# Design review: an antibody Fv against a Methanoregula translational repressor

The target is the cytotoxic translational repressor of a toxin-antitoxin stability system from Methanoregula sp.

Target sequence: MPYRVLIPHHAKKQLRDIPREFASRILDALEGFAQDLDYARWDVRKVRDSPKHQPRYRLRSGDYRVTLLIAHTTLIIEVISVRRRKGNLKY

Starting Fv, with heavy chain (HC) and light chain (LC) each numbered sequentially: VH: QVQLVQSGAEVKKPGSSVKVSCKASGYTFTSYYINWVRQAPGQGLEWMGWILPLFGFEYYNPKFKGRVTITADKSTSTAYMELSSLRSEDTAVYYCARQKGDNPLDYWGQGTTVTVSS VL: DIVMTQSPDSLAVSLGERATINCRSSQSLLLSDGSNDLEWYQQKPGQPPKLLIYKASTRASGVPDRFSGSGSGTDFTLTISSLQAEDVAVYYCFHSQNPPGTFGGGTKVEIK

This is the structural model for those sequences.
């Protein structure tokens, strides 16, 4: 069974606030990662200082970073936030 | 072969709601946006919004926010557009069209005529 | 919201002659990869719109060579190099990558 991606309301708002071309690439990467869980292929890395009982992962897509919780028992990938990487703001 | 087949024509009274369906086949339904576009008689095309079915991720044209609801049923590969509080100005042909990412609207449904009259 | 302005509103062209349709956007349609978020659609009476051109200049599959698109940023042109009878239609420009998506007002092309 592939993993299910949960995008809560606040994360959907974040995706609507970025240019659609980048949001679409993030969504494609989330779809792909949920199907094969191939961390290297989708550029997903564990966040080093995350809590051990709630480890966090970061999916990288261009200038954007997507923070994830991955629940292997329920097969759910939850999107916590979508942010443009620090120090790469074009304003 | 890619197809988008829409529900049949509707005649509605002012103040009611209409729900138009768009059944997709021949491709991976959940991975493509479904856009809704309408056209009043003798008028141009007007974009209403879209949904990406995989994530239940929708965007509405602010012009229609509050009256339009776009949904999808992944199990039947069917998208829906519901327009509430209908007025005579909502008389139009309603189209669905698919879109992958930043690609164009490459396949369109046949259109659904909605007539709002008293 | 990006405003798409088409000109002219209508155009009468003799068979075999060139038809030129303009579309201007209120903001740049350039994407990060250097392509333009600009499409052209053809609509014949009683039919749904049909994709002709995407990314400003790329012809969709099955579209005759007489259709070409050009322009970048805010100014775009659809050209029909030798108008055929089956080209009688309304033509719309469209952008989608900075929602809400908006169409131009349309240009009706007729045989003179």
């Amino acid at each position: 069974m592939p993993y299910r991606v949960l995008i809560p309301h606040h994360a959907k708002k974040q995706l609507r606030d970025i240019p659609r071309e980048f949001a679409s690439r993030i969504l494609d990467a989330l779809e792909g990662f949920a199907q094969d869980l191939d961390y290297a292929r989708w550029d997903v890395r564990k966040v080093r200082d995350s809590p051990k009982h709630q480890p966090r992962y970061r999916l990288r897509s261009g200038d954007y970073r997507v923070t994830l919780l991955i629940a292997h028992t329920t097969l759910i990938i939850e999107v916590i936030s979508v942010r443009r990487r620090k120090g790469n703001l074009k304003y | 072969q890619v197809q988008l087949v829409q529900s049949g024509a509707e005649v509605k009274k002012p103040g009611s709601s209409v729900k138009v369906s768009c059944k997709a086949s021949g491709y991976t339904f959940t991975s493509y946006y479904i856009n809704w576009v309408r056209q009043a008689p003798g008028q141009g095309l007007e974009w209403m919004g879209w949904i990406l079915p995989l994530f239940g991720f929708e965007y509405y044209n602010p012009k229609f926010k509050g009256r339009v609801t776009i949904t999808a049923d992944k199990s039947t590969s069917t998208a829906y557009m519901e327009l509430s509080s209908l007025r005579s100005e909502d008389t139009a042909v309603y189209y669905c069209a698919r879109q992958k990412g930043d690609n164009p609207l490459d396949y369109w449904g046949q259109g659904t005529t909605v007539t709002v009259s008293s | 919201d990006i405003v798409m302005t088409q000109s002219p509103d209508s155009l009468a062209v003799s068979l075999g002659e060139r038809a030129t349709i303009n579309c201007r956007s209120s903001q740049s349609l350039l994407l990060s990869d250097g392509s333009n978020d600009l499409e052209w659609y053809q609509q014949k009476p009683g039919q749904p719109p049909k994709l002709l051109i995407y990314k400003a200049s790329t012809r969709a599959s099955g579209v005759p060579d007489r259709f070409s698109g050009s322009g970048s940023g805010t100014d775009f042109t659809l050209t029909i190099s030798s108008l055929q009878a089956e080209d009688v239609a309304v033509y719309y420009c469209f952008h989608s990558q900075n929602p809400p998506g908006t169409f131009g007002g349309g240009t009706k092309v007729e045989i003179k």

All structures and effects on binding here are computed predictions, plausible guesses rather than measurements.

## The HC loops facing target L27 and E31

The first mutant carries HC S31I, replacing a CDR-H1 serine that hydrogen bonds to target E31. In summary, the swap is a predicted setback. Isoleucine finds no lasting contact, so the cost could come from the missing hydroxyl or from a bulky hydrophobic group beside an acid. The starting design remains the parent sequence, the best so far and the base for the next mutant.

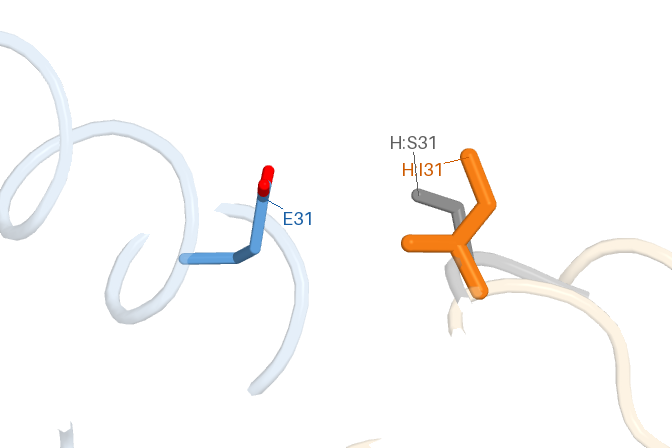
HC S31I beside target E31, with the old side chain gray, the new one orange and the target residue blue. Only one of the repeated predictions is pictured each time, with dashes for its possible hydrogen bonds; the text goes by what most predictions agree on, which may be fewer bonds.

HC L52V shortens a CDR-H2 leucine that rests against target L27. After this swap, the binder is predicted to bind far more loosely. It has no reliable placement on the target, so the reason is a guess: valine branches close to the backbone and may support the loop poorly.

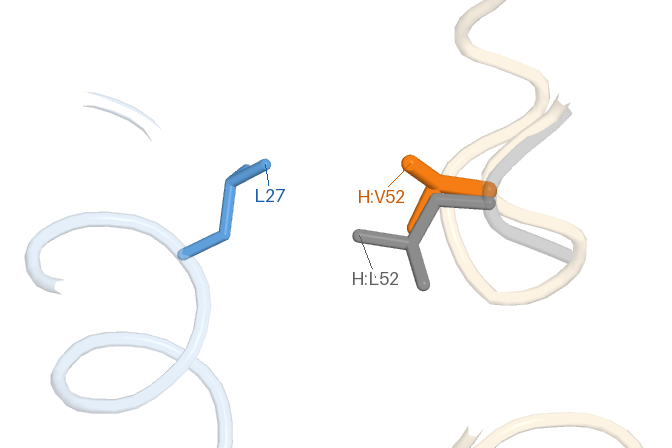
HC L52V with target L27.

HC F57Q replaces a CDR-H2 ring that lies against target K12, L15, R16 and L27. The computed effect on binding is strongly negative. The geometry of the complex becomes uncertain. A polar amide is probably a poor partner for the leucines and the hydrocarbon stems of lysine and arginine.

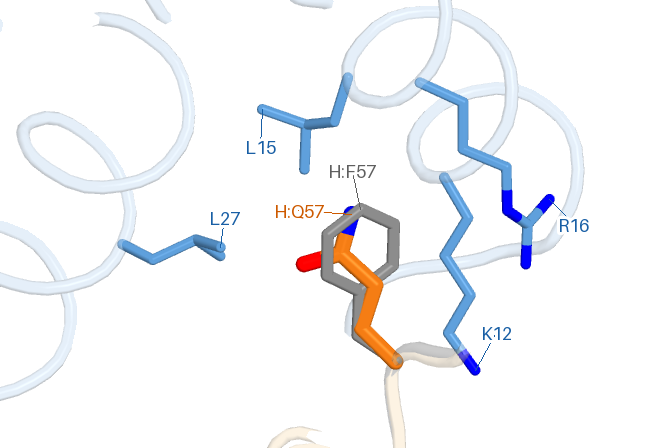
HC F57Q laid onto the parent's pose, with target K12, L15, R16 and L27.

HC F55L changes the nearby phenylalanine, which contacts target V5, I7, L27 and E31. Here predicted binding goes down sharply. No dependable arrangement emerges. Since leucine is also hydrophobic, the size or flat shape of the ring seems to matter.

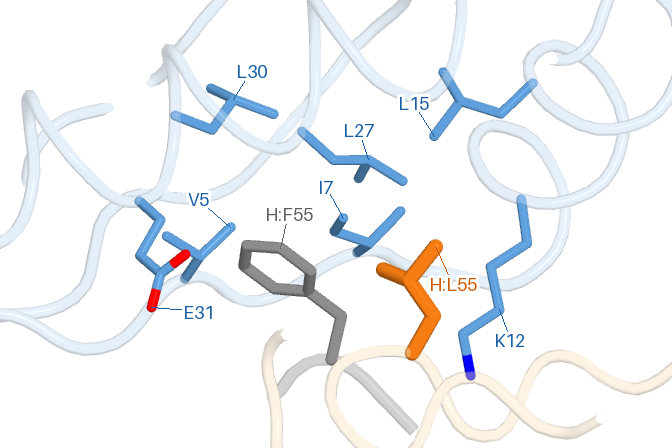
HC F55L among target V5, I7, K12, L15, L27, L30 and E31.

## Contacts at target R20, E21 and E31

LC S32K alters a CDR-L1 serine that hydrogen bonds to target E21 through both backbone and side chain, and leans on target F22. Against the parent sequence, this mutant loses heavily on predicted affinity. It cannot be placed with confidence. Although lysine complements the charge of glutamate, it may be too long to reproduce the serine's close fit.

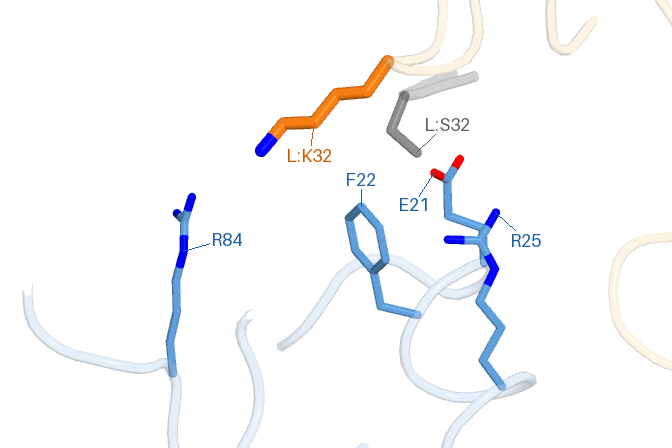
LC S32K with target E21, F22, R25 and R84.

HC S31G removes the side chain that hydrogen bonds to target E31. The prediction amounts to a neutral change, and the parent sequence stays. Glycine makes no stable contact, so that bond appears dispensable. The earlier isoleucine penalty therefore more likely reflects its bulk or hydrophobicity.

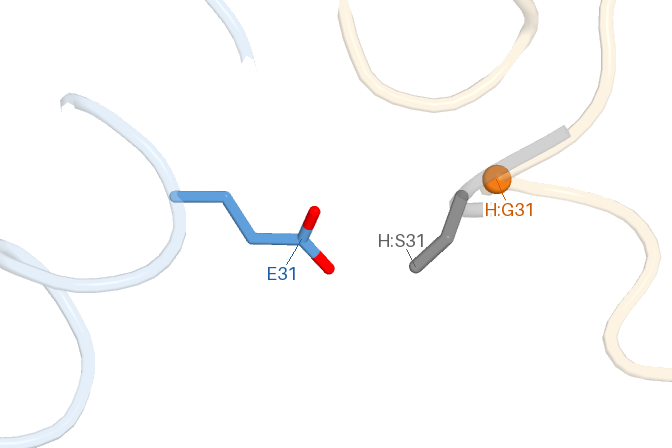
HC S31G next to target E31.

HC D102I replaces a CDR-H3 aspartate that has no consistent contact with the target. With this swap, the binder is expected to bind tighter. Isoleucine packs against target E21, and LC S96 gains a backbone hydrogen bond to target R20. Both the added packing and the removal of a negative charge near the glutamate may help. HC D102I joins the parent sequence.

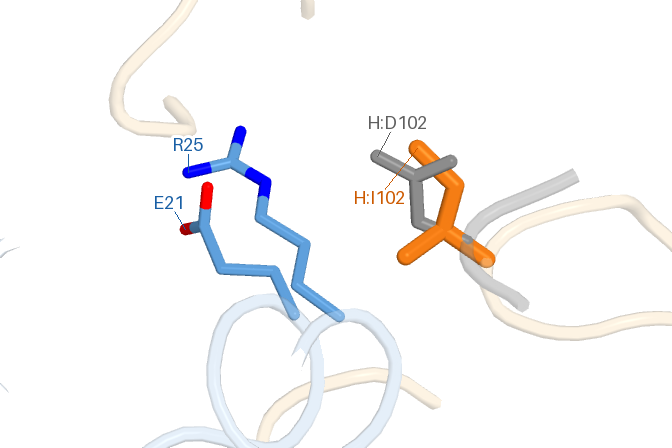
HC D102I with target E21 and R25.

LC S96D puts an acid at the CDR-L3 position that now makes that backbone bond to target R20. The modelled effect on binding is neutral, and the swap is not kept. Aspartate forms a salt bridge with the arginine in place of the hydrogen bond, while HC L52 loses contact with target L27. Trading one polar interaction for another may bring little net gain.

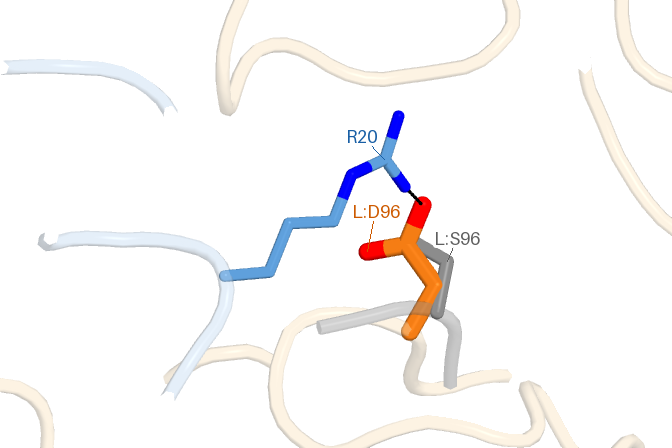
LC S96D beside target R20.

## The CDR-H2 aromatic positions

HC F55L is now made alongside HC I102, again replacing the ring that covers target V5, I7, L27 and E31. Predicted binding drops steeply. Leucine holds target I7 and L27 but misses V5 and E31. The contacts of HC S31, HC L52 and LC S96 also disappear, although LC S32 gains a hydrogen bond to target R25. An underfilled patch may shift how the whole Fv sits.

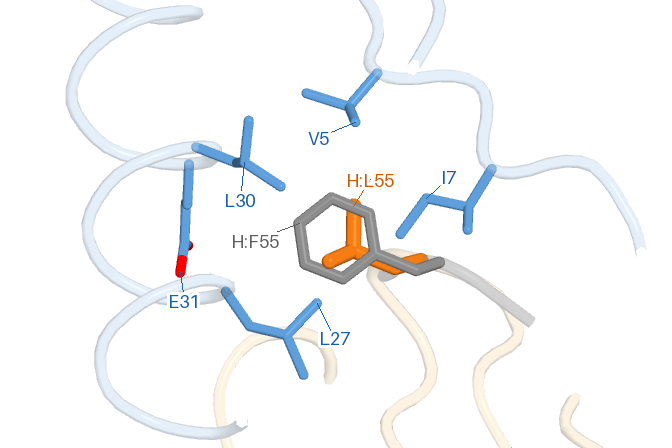
HC F55L with target V5, I7, L27, L30 and E31.

HC F57R puts a positive charge where the ring meets target K12, L15, R16 and L27. Compared with the parent sequence, the mutant loses by a wide margin on computed affinity. Its binding mode is unresolved. Loss of ring packing is the likely cause, as with glutamine, perhaps compounded by repulsion from target K12 and R16.

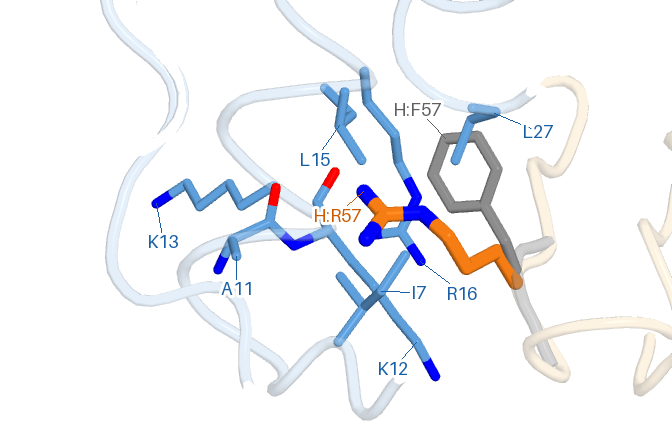
HC F57R laid onto the parent's pose, with target residues including K12, L15, R16 and L27.

## The loops around target R20 to S24

LC D33S removes a CDR-L1 acid that only grazes target E21. Overall, this is predicted to be a neutral change, and it is not carried forward. Serine stays just as peripheral, while LC Q97 gains packing against target R20. The charge at this position seems to matter little.

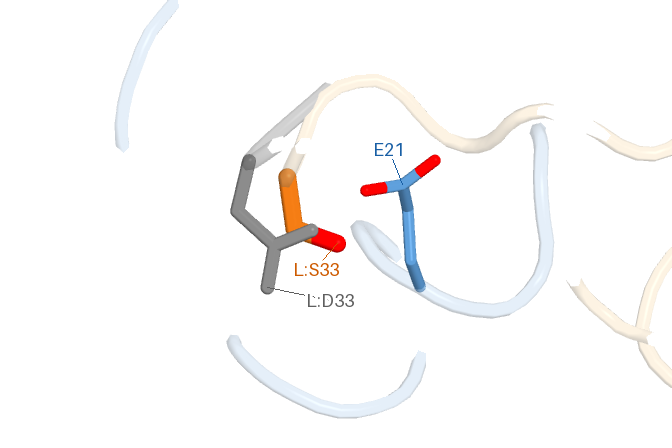
LC D33S near target E21.

HC G101E adds a side chain to a CDR-H3 glycine in faint contact with target R20 and S24. After the swap, the binder is expected to bind more loosely. Glutamate packs against target S24 but comes close to target D28, and repulsion between the acids plausibly outweighs the packing.

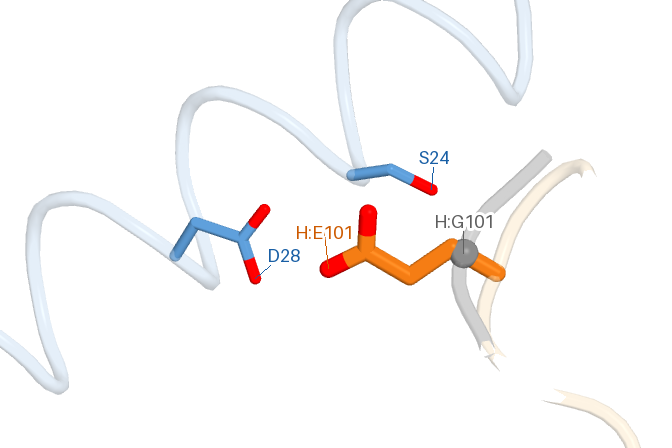
HC G101E with target S24 and D28.

LC Q97L replaces a CDR-L3 glutamine that only brushes target R20 and E21 in the parent sequence. The predicted effect on binding is positive. Leucine itself hardly reaches target R20, but that arginine gains a backbone hydrogen bond from HC G101, packing from HC I102 and a further hydrogen bond from LC S96. HC L52 loses its contact with target L27. The benefit looks indirect, perhaps from the loops settling around the arginine. LC Q97L joins HC D102I in the parent sequence.

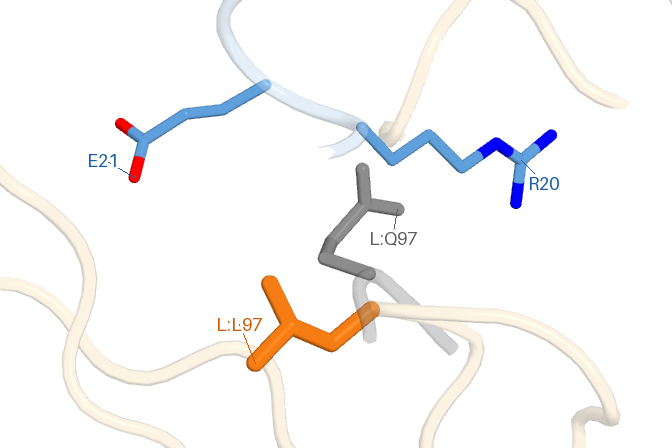
LC Q97L with target R20 and E21.

## The tip of CDR-H2

HC F57T substitutes a small, branched residue for the ring lying on target K12, L15, R16 and L27. Modelled binding falls a long way. There is no trustworthy complex to inspect, but threonine is presumably too short and polar to cover this surface.

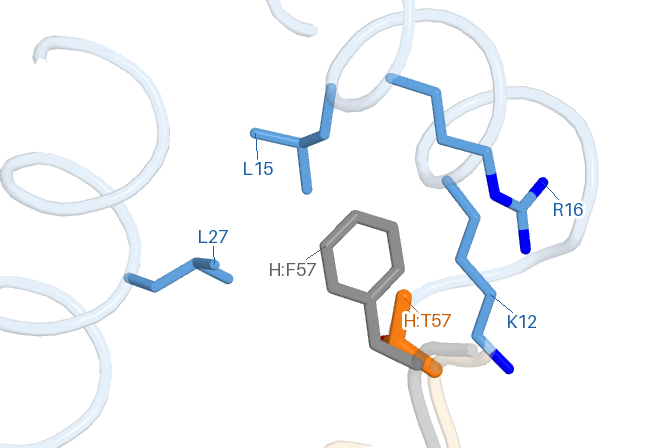
HC F57T laid onto the parent's pose, with target K12, L15, R16 and L27.

HC G56D changes the glycine between the rings, whose backbone hydrogen bonds to target K12. The mutant roughly ties with the parent sequence on predicted affinity, so glycine stays. Aspartate keeps the same bond and adds no salt bridge, consistent with a position that works through its main chain.

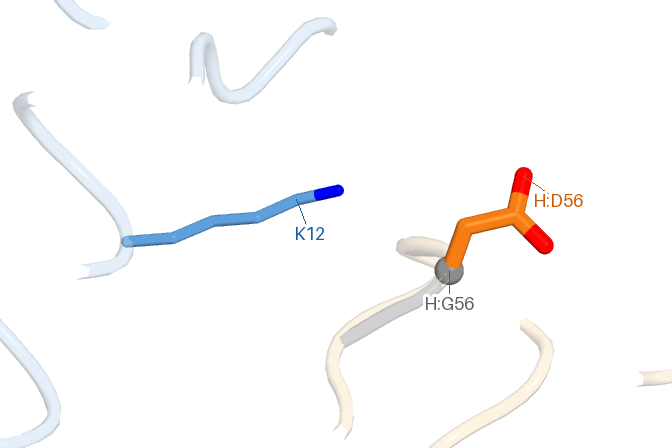
HC G56D beside target K12.

HC F55L is made with both retained swaps present, where the ring still touches target V5, I7, L27 and E31. The result is a large predicted setback. Leucine reaches target V5, I7 and L27 but not E31. HC L52 regains target L27, and HC K74 comes near the like-charged target R4. That repulsion may contribute, but the penalty in every background points to leucine filling the site less well than phenylalanine.

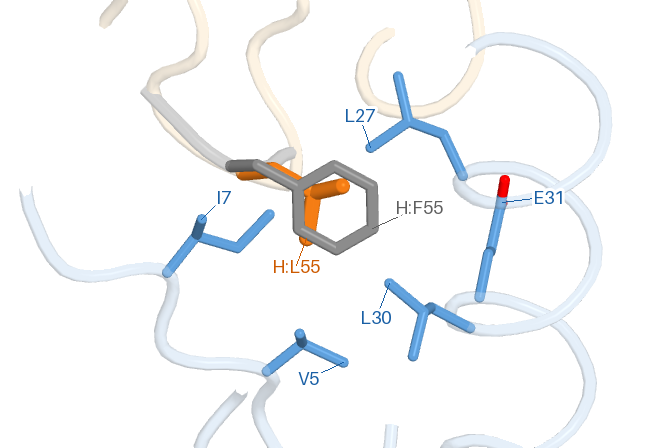
HC F55L amid target V5, I7, L27, L30 and E31.

HC F57W enlarges the ring that sits against target K12, L15, R16 and L27. After this swap, the binder is predicted to bind more loosely, though the loss is smaller than with glutamine, arginine or threonine. Tryptophan touches the same residues, so the contacts alone do not explain the drop. Its larger ring may fit less comfortably.

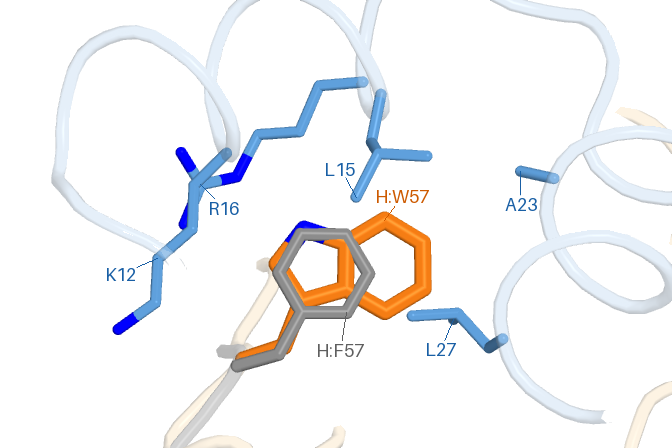
HC F57W with target K12, L15, R16, A23 and L27.

HC F55N places a small amide where phenylalanine meets target V5, I7, L27 and E31. The expected effect on binding is strongly negative. No convincing pose is found. Asparagine probably lacks both the size and the hydrophobic surface this patch calls for.

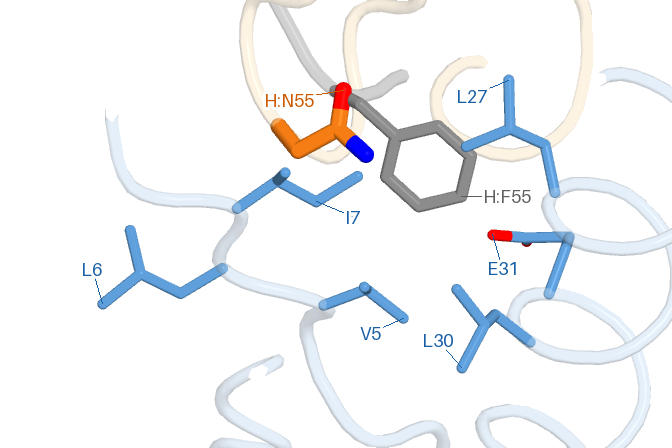
HC F55N with target V5, L6, I7, L27, L30 and E31.

## The whole interface

The best design carries HC D102I and LC Q97L. It is predicted to bind far better than the start, and its interface is modelled with confidence.

Final sequence: VH: QVQLVQSGAEVKKPGSSVKVSCKASGYTFTSYYINWVRQAPGQGLEWMGWILPLFGFEYYNPKFKGRVTITADKSTSTAYMELSSLRSEDTAVYYCARQKGINPLDYWGQGTTVTVSS VL: DIVMTQSPDSLAVSLGERATINCRSSQSLLLSDGSNDLEWYQQKPGQPPKLLIYKASTRASGVPDRFSGSGSGTDFTLTISSLQAEDVAVYYCFHSLNPPGTFGGGTKVEIK

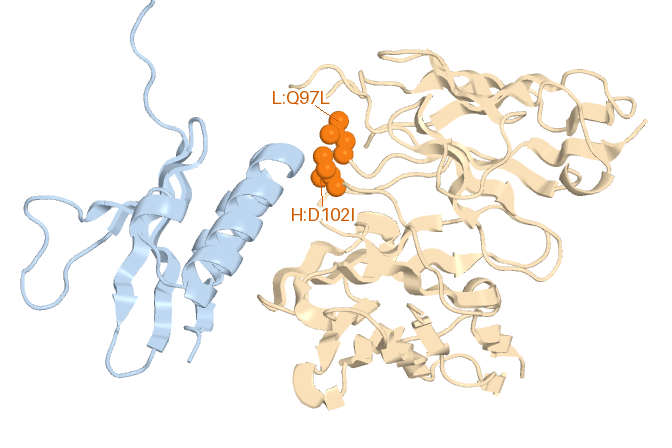
The final complex, with the target pale blue, the binder pale orange and the HC I102 and LC L97 side chains as orange spheres.

The predictions favor phenylalanine at both CDR-H2 anchors: HC F55 on target V5, I7, L27 and E31, and HC F57 on target K12, L15, R16 and L27. They also prefer leucine to valine at HC 52, possibly for loop shape, since its contact with target L27 is absent from the best design.

The other focus is target R20 and E21. In the final model, HC W50, HC Q99, HC G101, HC I102 and LC S96 surround the arginine, while LC L31, LC S32 and HC I102 meet the glutamate. Despite these target charges, the predictions favor hydrophobic side chains at HC 102 and LC 97, together with a small hydrogen-bonding serine at LC 32 and glycine at HC 101.

They argue against smaller, polar or charged replacements for the anchors, tryptophan at HC 57, isoleucine at HC 31, lysine at LC 32 and an acid near target D28. Adding aspartate beside target R20 or K12 brings no predicted gain, so close fit appears to count for more than added opposite charge.